# Fitting a nanobody to the strands and helix of a PadR regulator

This site poses two chemical problems at once. Exposed strands offer aromatic and aliphatic side chains to be covered, while glutamates close by need either water or a polar partner. The target is a PadR family transcriptional regulator from Eubacterium, and the binder is a nanobody.

Target sequence: MASKNYFLNGVAELLILSILKNQDTYIYDIKKTISELTNDILPMSQNTIYAAAYKLENEEKISEYSKLVGRKRTRIYYHIEEPGLAYLEKLTSDYQMVTTNVCKILDYLSSNREENADE

Starting nanobody: EVQLVESGGGLVQPGGSLRLSCAASGFDIDEFNISWVRQAPGKGLEWIGRISLRGRTKYNPSLKSLVTISRDNSKNTLYLQMNSLRAEDTATYYCARSLGPRELGFDIWGQGTTVTVSS

A model of the two together, with the target as the first chain:
Amino acid sequence: MASKNYFLNGVAELLILSILKNQDTYIYDIKKTISELTNDILPMSQNTIYAAAYKLENEEKISEYSKLVGRKRTRIYYHIEEPGLAYLEKLTSDYQMVTTNVCKILDYLSSNREENADE
Amino acid sequence: EVQLVESGGGLVQPGGSLRLSCAASGFDIDEFNISWVRQAPGKGLEWIGRISLRGRTKYNPSLKSLVTISRDNSKNTLYLQMNSLRAEDTATYYCARSLGPRELGFDIWGQGTTVTVSS
């Protein structure tokens, strides 16, 4: 299995909340948005998105509502709430901090390997 | 036909309790967010609270200690329990079907049921 699934599961809430900050939408549209913006490089499954949305809704960071689509069909839409906006700010900051420092570690270890001399 | 019908209003003494019902027809009550709203004589509309499609309740902070919203899906009926009633709770009480994340966008309203709190 691809190691990308590890990373995608770790950022699912970040991506969902970021998309919902832009506009209310539904699960399949979130999946489609991630796939389109990354040219299918980050293909997050509907199950991953649903599980994260379910958790976020239970924590009242997002809410659900029904929207009529046509005559008798409904679609469940999600809306980001104020606790979700606050959490998104924290997640964005943490993501940037972690990724920056992981890159520092990897660069050091790569450079250190090449600079090893006679000792 | 899509319809909401409130019942259970009437005259009640101060300090008393009352349970209002909202029977839905033409749609399933657990597919939408449904709100209770009231209007005192000569006053504007006041949102009381709502129950979400997952059964999660949210209340007007000024009323949350006085009211409880519940739902019986087998009877397609929503309830509003009111306790410790005072004269200022005299109003017409409505249930309304929401199409948005906030309770301001309602597409179906009941006719209302009148509650009078008087000694």

All structures and binding changes here come from computational evaluation of predicted interfaces, not from measurement. Numbering runs sequentially along each chain and follows no antibody scheme. Each mutant is made from, and compared with, the best design so far, called the reference.

## The target strand and L68

The first mutant combines L99V, R102G and G105A in CDR3. Binder L99 rests on target L68, R102 grazes target H79, and G105 has no steady partner. Introduced into this binder, the substitutions are a predicted setback for binding. No reliable pose emerges; valine may be too short to reach L68, though its effect is not isolated. The starting design remains the reference.

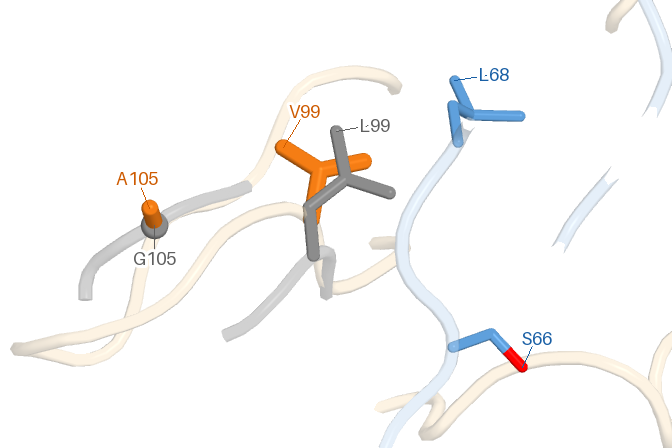
L99V and G105A laid onto the earlier pose, with old side chains gray, new ones orange, and target S66 and L68 blue. Each close-up shows one of several predicted models, with close polar atoms joined by dashes; some don't hold up in repeat predictions, and the text doesn't count them.

Next come N33V and L104F. Binder N33 hydrogen-bonds to the backbone of target E64, while L104 makes no lasting contact. The result is modelled as a looser binder than the reference and is dropped. It cannot be placed confidently, so blaming the lost hydrogen-bonding group would be a guess.

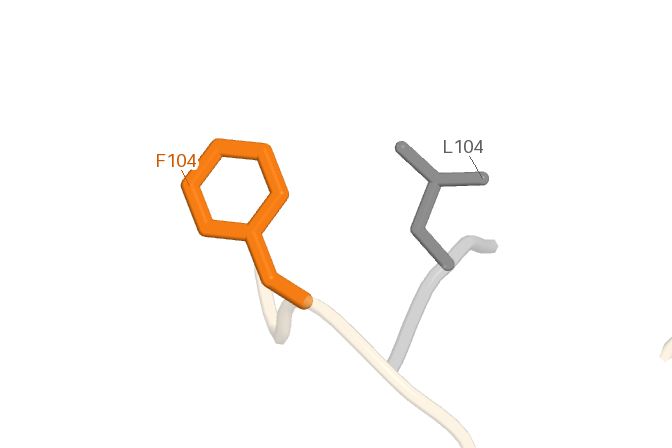
L104F laid onto the earlier pose, with no target residue near enough to draw.

N33V is then paired with I34M and L99I, changing the asparagine bonded to target E64, its noncontacting neighbour, and the leucine on target L68. The computed binding outlook is positive, and this becomes the reference. V33 lies against target Y65, I99 keeps the L68 contact, and M34 stays off the target, while binder L53 loses its packing on Y65. A small hydrophobe against the ring plausibly repays the lost hydrogen bond, but N33V was also in the preceding mutant, so its companions matter.

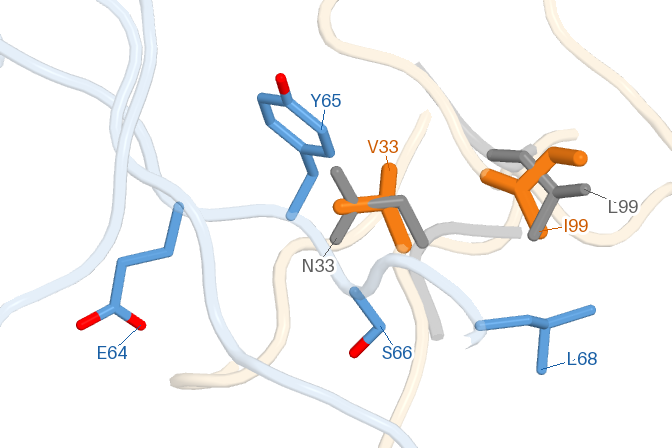
L99I and N33V beside target E64, Y65, S66 and L68.

## CDR3 and the edge of the strand surface

G105D puts a carboxylate where the binder has no steady target contact. It is predicted to improve binding and is kept. D105 finds no partner either, so contacts do not explain the gain; replacing a flexible glycine may restrict the loop.

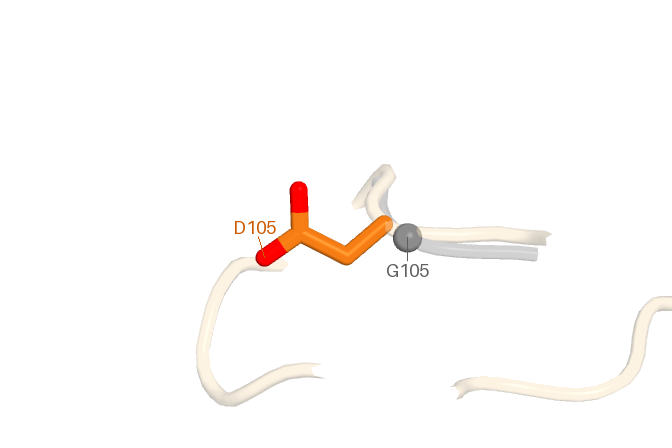
G105D, with no target residue close enough to show.

F32M, P101G and D107Y arrive together. Binder F32 covers target S66, L68 and T74, P101 sits against target Y65 and H79, and D107 brushes L68. For this binder, the set severely hinders modelled binding and is discarded. No dependable pose remains. Removing the phenyl and proline rings probably costs both packing surface and rigidity.

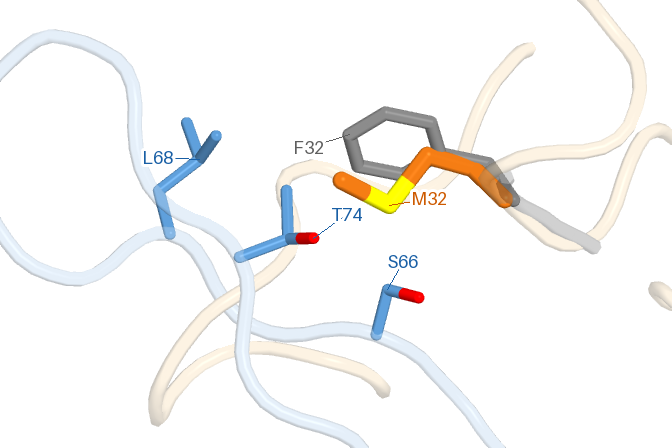
F32M overlaid on the earlier pose, with target S66, L68 and T74.

L104F and F106L exchange two CDR3 side chains, neither in steady contact with the target. As a result, predicted affinity is gained, and both are carried forward. Neither new residue engages the target, so any explanation, such as better packing within the loop, is indirect. L104F fared differently alongside N33V earlier and cannot take the credit alone.

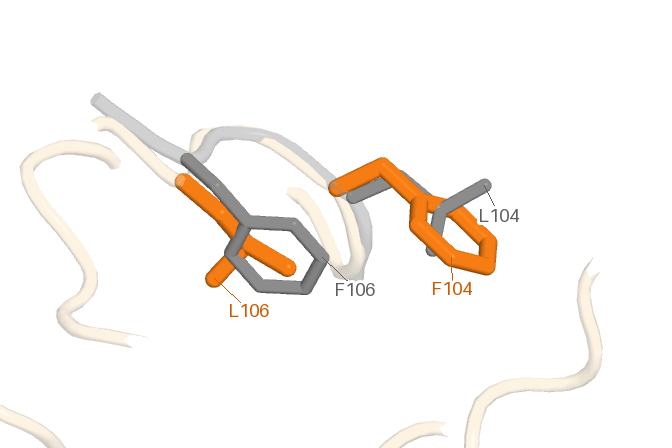
L104F and F106L, with no target residue within drawing range.

## Around target Y65 and I76

R50S, S52F and G100P alter binder residues that lightly touch target E81, E57 and Y65, respectively. Together they are a large setback for predicted binding, and the reference stands. There is no trustworthy pose to inspect. Phenylalanine could crowd E57, proline could distort CDR3, and serine gives up a positive charge near E81.

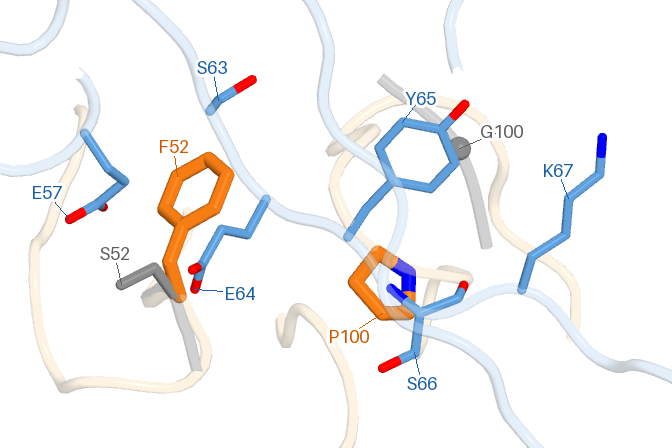
G100P and S52F on the earlier pose, with target E57, S63, E64, Y65, S66 and K67.

The next pair is V33W and R97I, where binder V33 meets target Y65 and R97 just reaches target L68. The mutant is computed to bind far more loosely and is set aside. Its placement is uncertain, but tryptophan may be too large for a space that accommodates valine, and losing the arginine could disturb the base of CDR3.

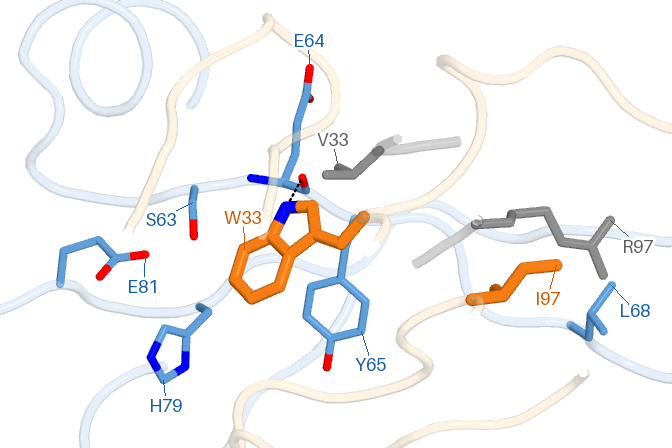
V33W and R97I with target S63, E64, Y65, L68, H79 and E81.

L53I, P101T and D107E change the leucine against target I76, the proline against target Y65 and H79, and the aspartate skimming target L68. The predicted outlook is strongly negative, so none is kept. No convincing pose is found. Both mutants that replace P101 fare much worse, which suggests that its rigid ring suits those aromatic partners, although neither tests it alone.

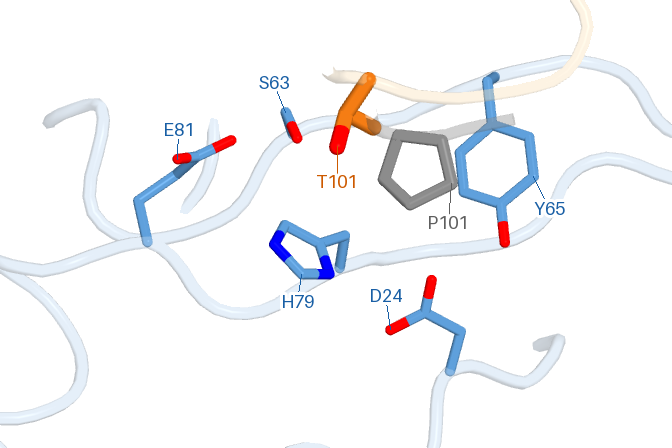
P101T with target D24, S63, Y65, H79 and E81.

F32Y and L53D add polarity where binder F32 contacts target S66, L68 and T74 and binder L53 contacts target I76. The pair greatly impairs modelled binding and is not retained. The complex cannot be defined with confidence. A carboxylate against isoleucine would be costly to desolvate, particularly on an acidic face, and the tyrosine hydroxyl may lack room.

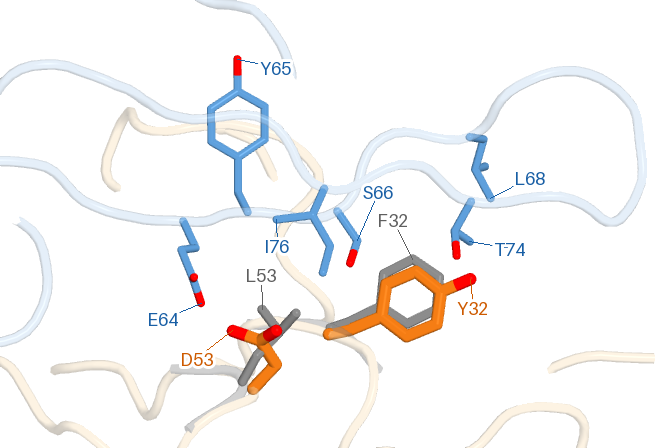
F32Y and L53D on the earlier pose, with target E64, Y65, S66, L68, T74 and I76.

S98D, I99G and L106F all lie in CDR3. In the current reference, S98 grazes target S66, I99 now only brushes target Y65, S66 and K67, and L106 has no regular partner. These substitutions are expected to hinder binding severely, and the reference is unchanged. No reliable pose results. With so little direct contact at stake, an altered loop shape is a reasonable suspicion.

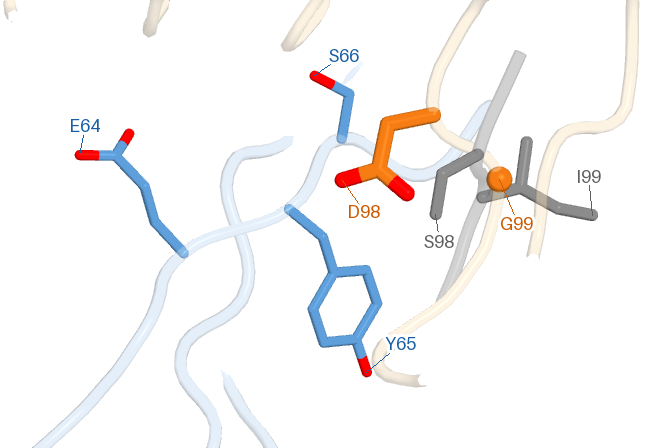
I99G and S98D near target E64, Y65 and S66.

## CDR2 and the target helix

R54Y and R56K are tested with I99L. Binder R54 lies along target Y54 and E57, hydrogen-bonds to that tyrosine's backbone, and forms salt bridges with target E57 and E64. Binder R56 pairs with E57 and both contacts and hydrogen-bonds to target N58, while I99 skims the strand. Much predicted affinity is lost, and the mutant is dropped. It has no dependable placement. The likely costs are that tyrosine cannot balance the glutamates and lysine cannot reproduce arginine's broad hydrogen-bonding edge.

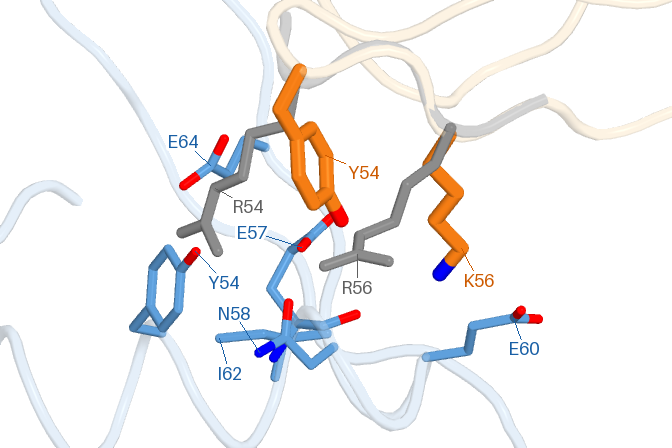
R54Y and R56K on the earlier pose, with target Y54, E57, N58, E60, I62 and E64.

S52G, R102G and E103P change a serine that just reaches target E57 and two CDR3 residues without steady contacts. Introduced together, they are a predicted improvement and give the new reference. None of the new residues holds the target, but binder R56 gains hydrogen bonds to the backbone of target E57 and N58 and a salt bridge to target E60. Glycine at 52 may let CDR2 settle closer, though the CDR3 substitutions could also contribute.

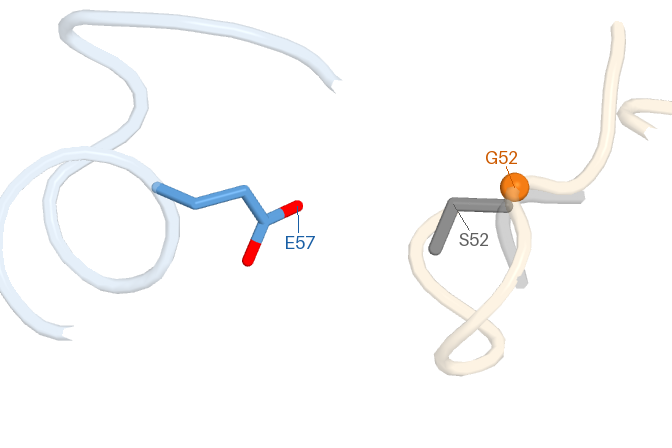
S52G beside target E57.

## Target Y65 and the flanking glutamates

G100I is evaluated alone, at a binder glycine lightly touching target Y65. The mutant is predicted to be a far looser binder and is not kept. It yields no reliable pose, but here the loss belongs to a single substitution. Together with the earlier mutant containing G100P, it suggests that this position has little room or needs a backbone conformation suited to glycine.

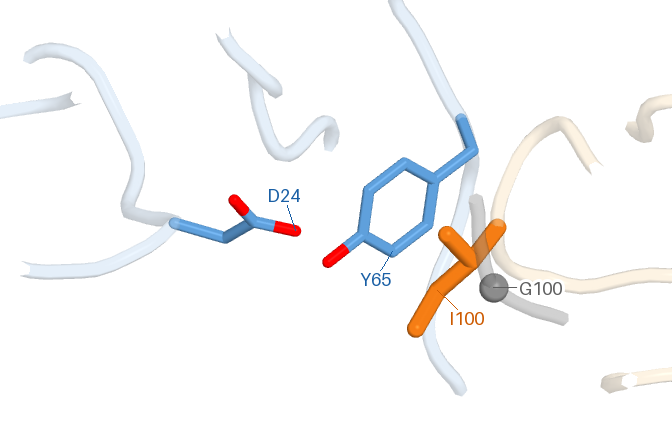
G100I overlaid on the earlier pose, with target D24 and Y65.

V33N, I99L and P103E restore three starting residues. Binder V33 sits on target Y65, I99 grazes the strand, and P103 has no steady contact. The computed outlook is negative, so the reference stays. Yet N33 recovers its hydrogen bond to the target E64 backbone while contacting Y65, L99 returns to target L68, and binder R56 adds packing on target E57. The contacts do not explain the loss; the cost of burying an amide or of loosening the loop might.

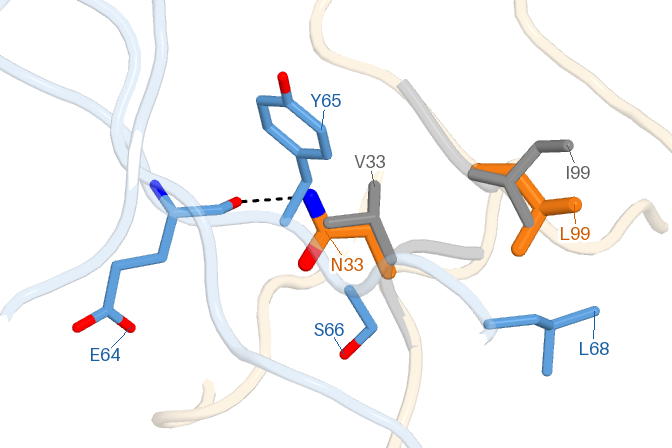
I99L and V33N with target E64, Y65, S66 and L68.

V33T, G52T and K58R replace the valine on target Y65, a glycine free of steady contacts, and a lysine salt-bridged to target E81. They greatly impair predicted binding and are rejected. R58 keeps the salt bridge, but T33 only grazes target E64 and Y65, and T52 brushes target E57. Binder R54 gains packing on E64 but loses its packing and salt bridge with E57, and R56 loses its hydrogen bond to the E57 backbone. Threonine at 52 may displace the arginines, consistent with the mutants carrying phenylalanine or glycine there, while weaker packing at 33 may add to the cost.

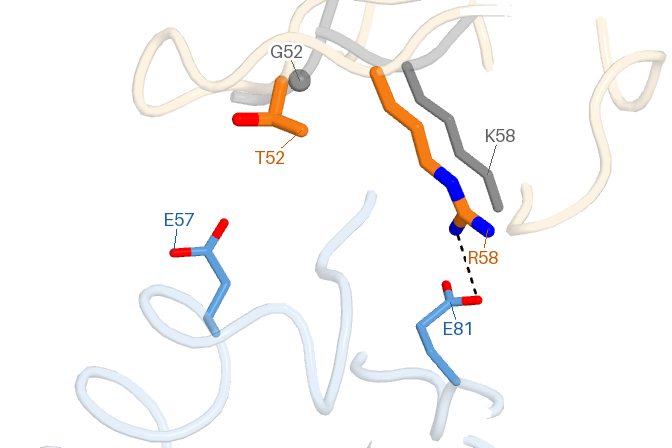
K58R and G52T with target E57 and E81.

## What this surface asks of a binder

The best design carries N33V, I34M, S52G, L99I, R102G, E103P, L104F, G105D and F106L. It is predicted to bind far better than the starting nanobody, with moderate confidence in the modelled interface.

Final nanobody: EVQLVESGGGLVQPGGSLRLSCAASGFDIDEFVMSWVRQAPGKGLEWIGRIGLRGRTKYNPSLKSLVTISRDNSKNTLYLQMNSLRAEDTATYYCARSIGPGPFDLDIWGQGTTVTVSS

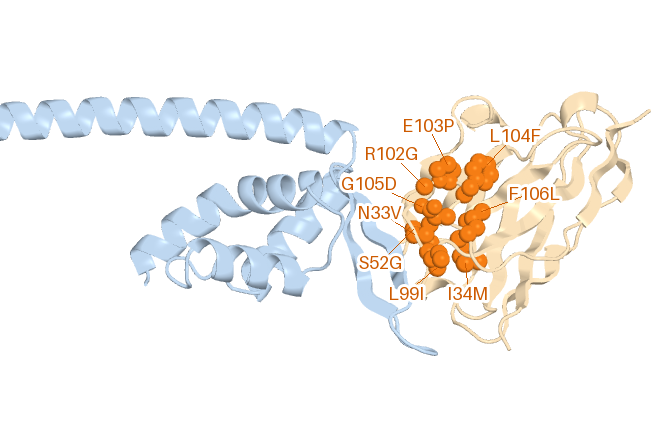
The whole final complex, with the target pale blue, the binder pale orange and side chains that differ from the start as orange spheres.

Over the target strands, the predictions favor closely fitting nonpolar side chains: binder F32 on target S66, L68 and T74, V33 on Y65, L53 on Y65 and I76, and P101 on Y65 and H79. A backbone hydrogen bond also links binder E31 to target S66. Around the glutamates they favor positive charge, with binder R54 paired to target E57 and E64, R56 to E57 and E60, and R50 and K58 to E81.

The predictions also favor glycine at binder position 100 and, less certainly, at 52. They disfavor mutants that add bulk at those positions or a large ring at 33, put an acid at 53, or replace P101 or the CDR2 arginines, although most of that evidence comes from combined substitutions. CDR3 positions 102 to 106 appear worth varying even without steady target contacts, with G105D the one predicted gain traced to a single substitution.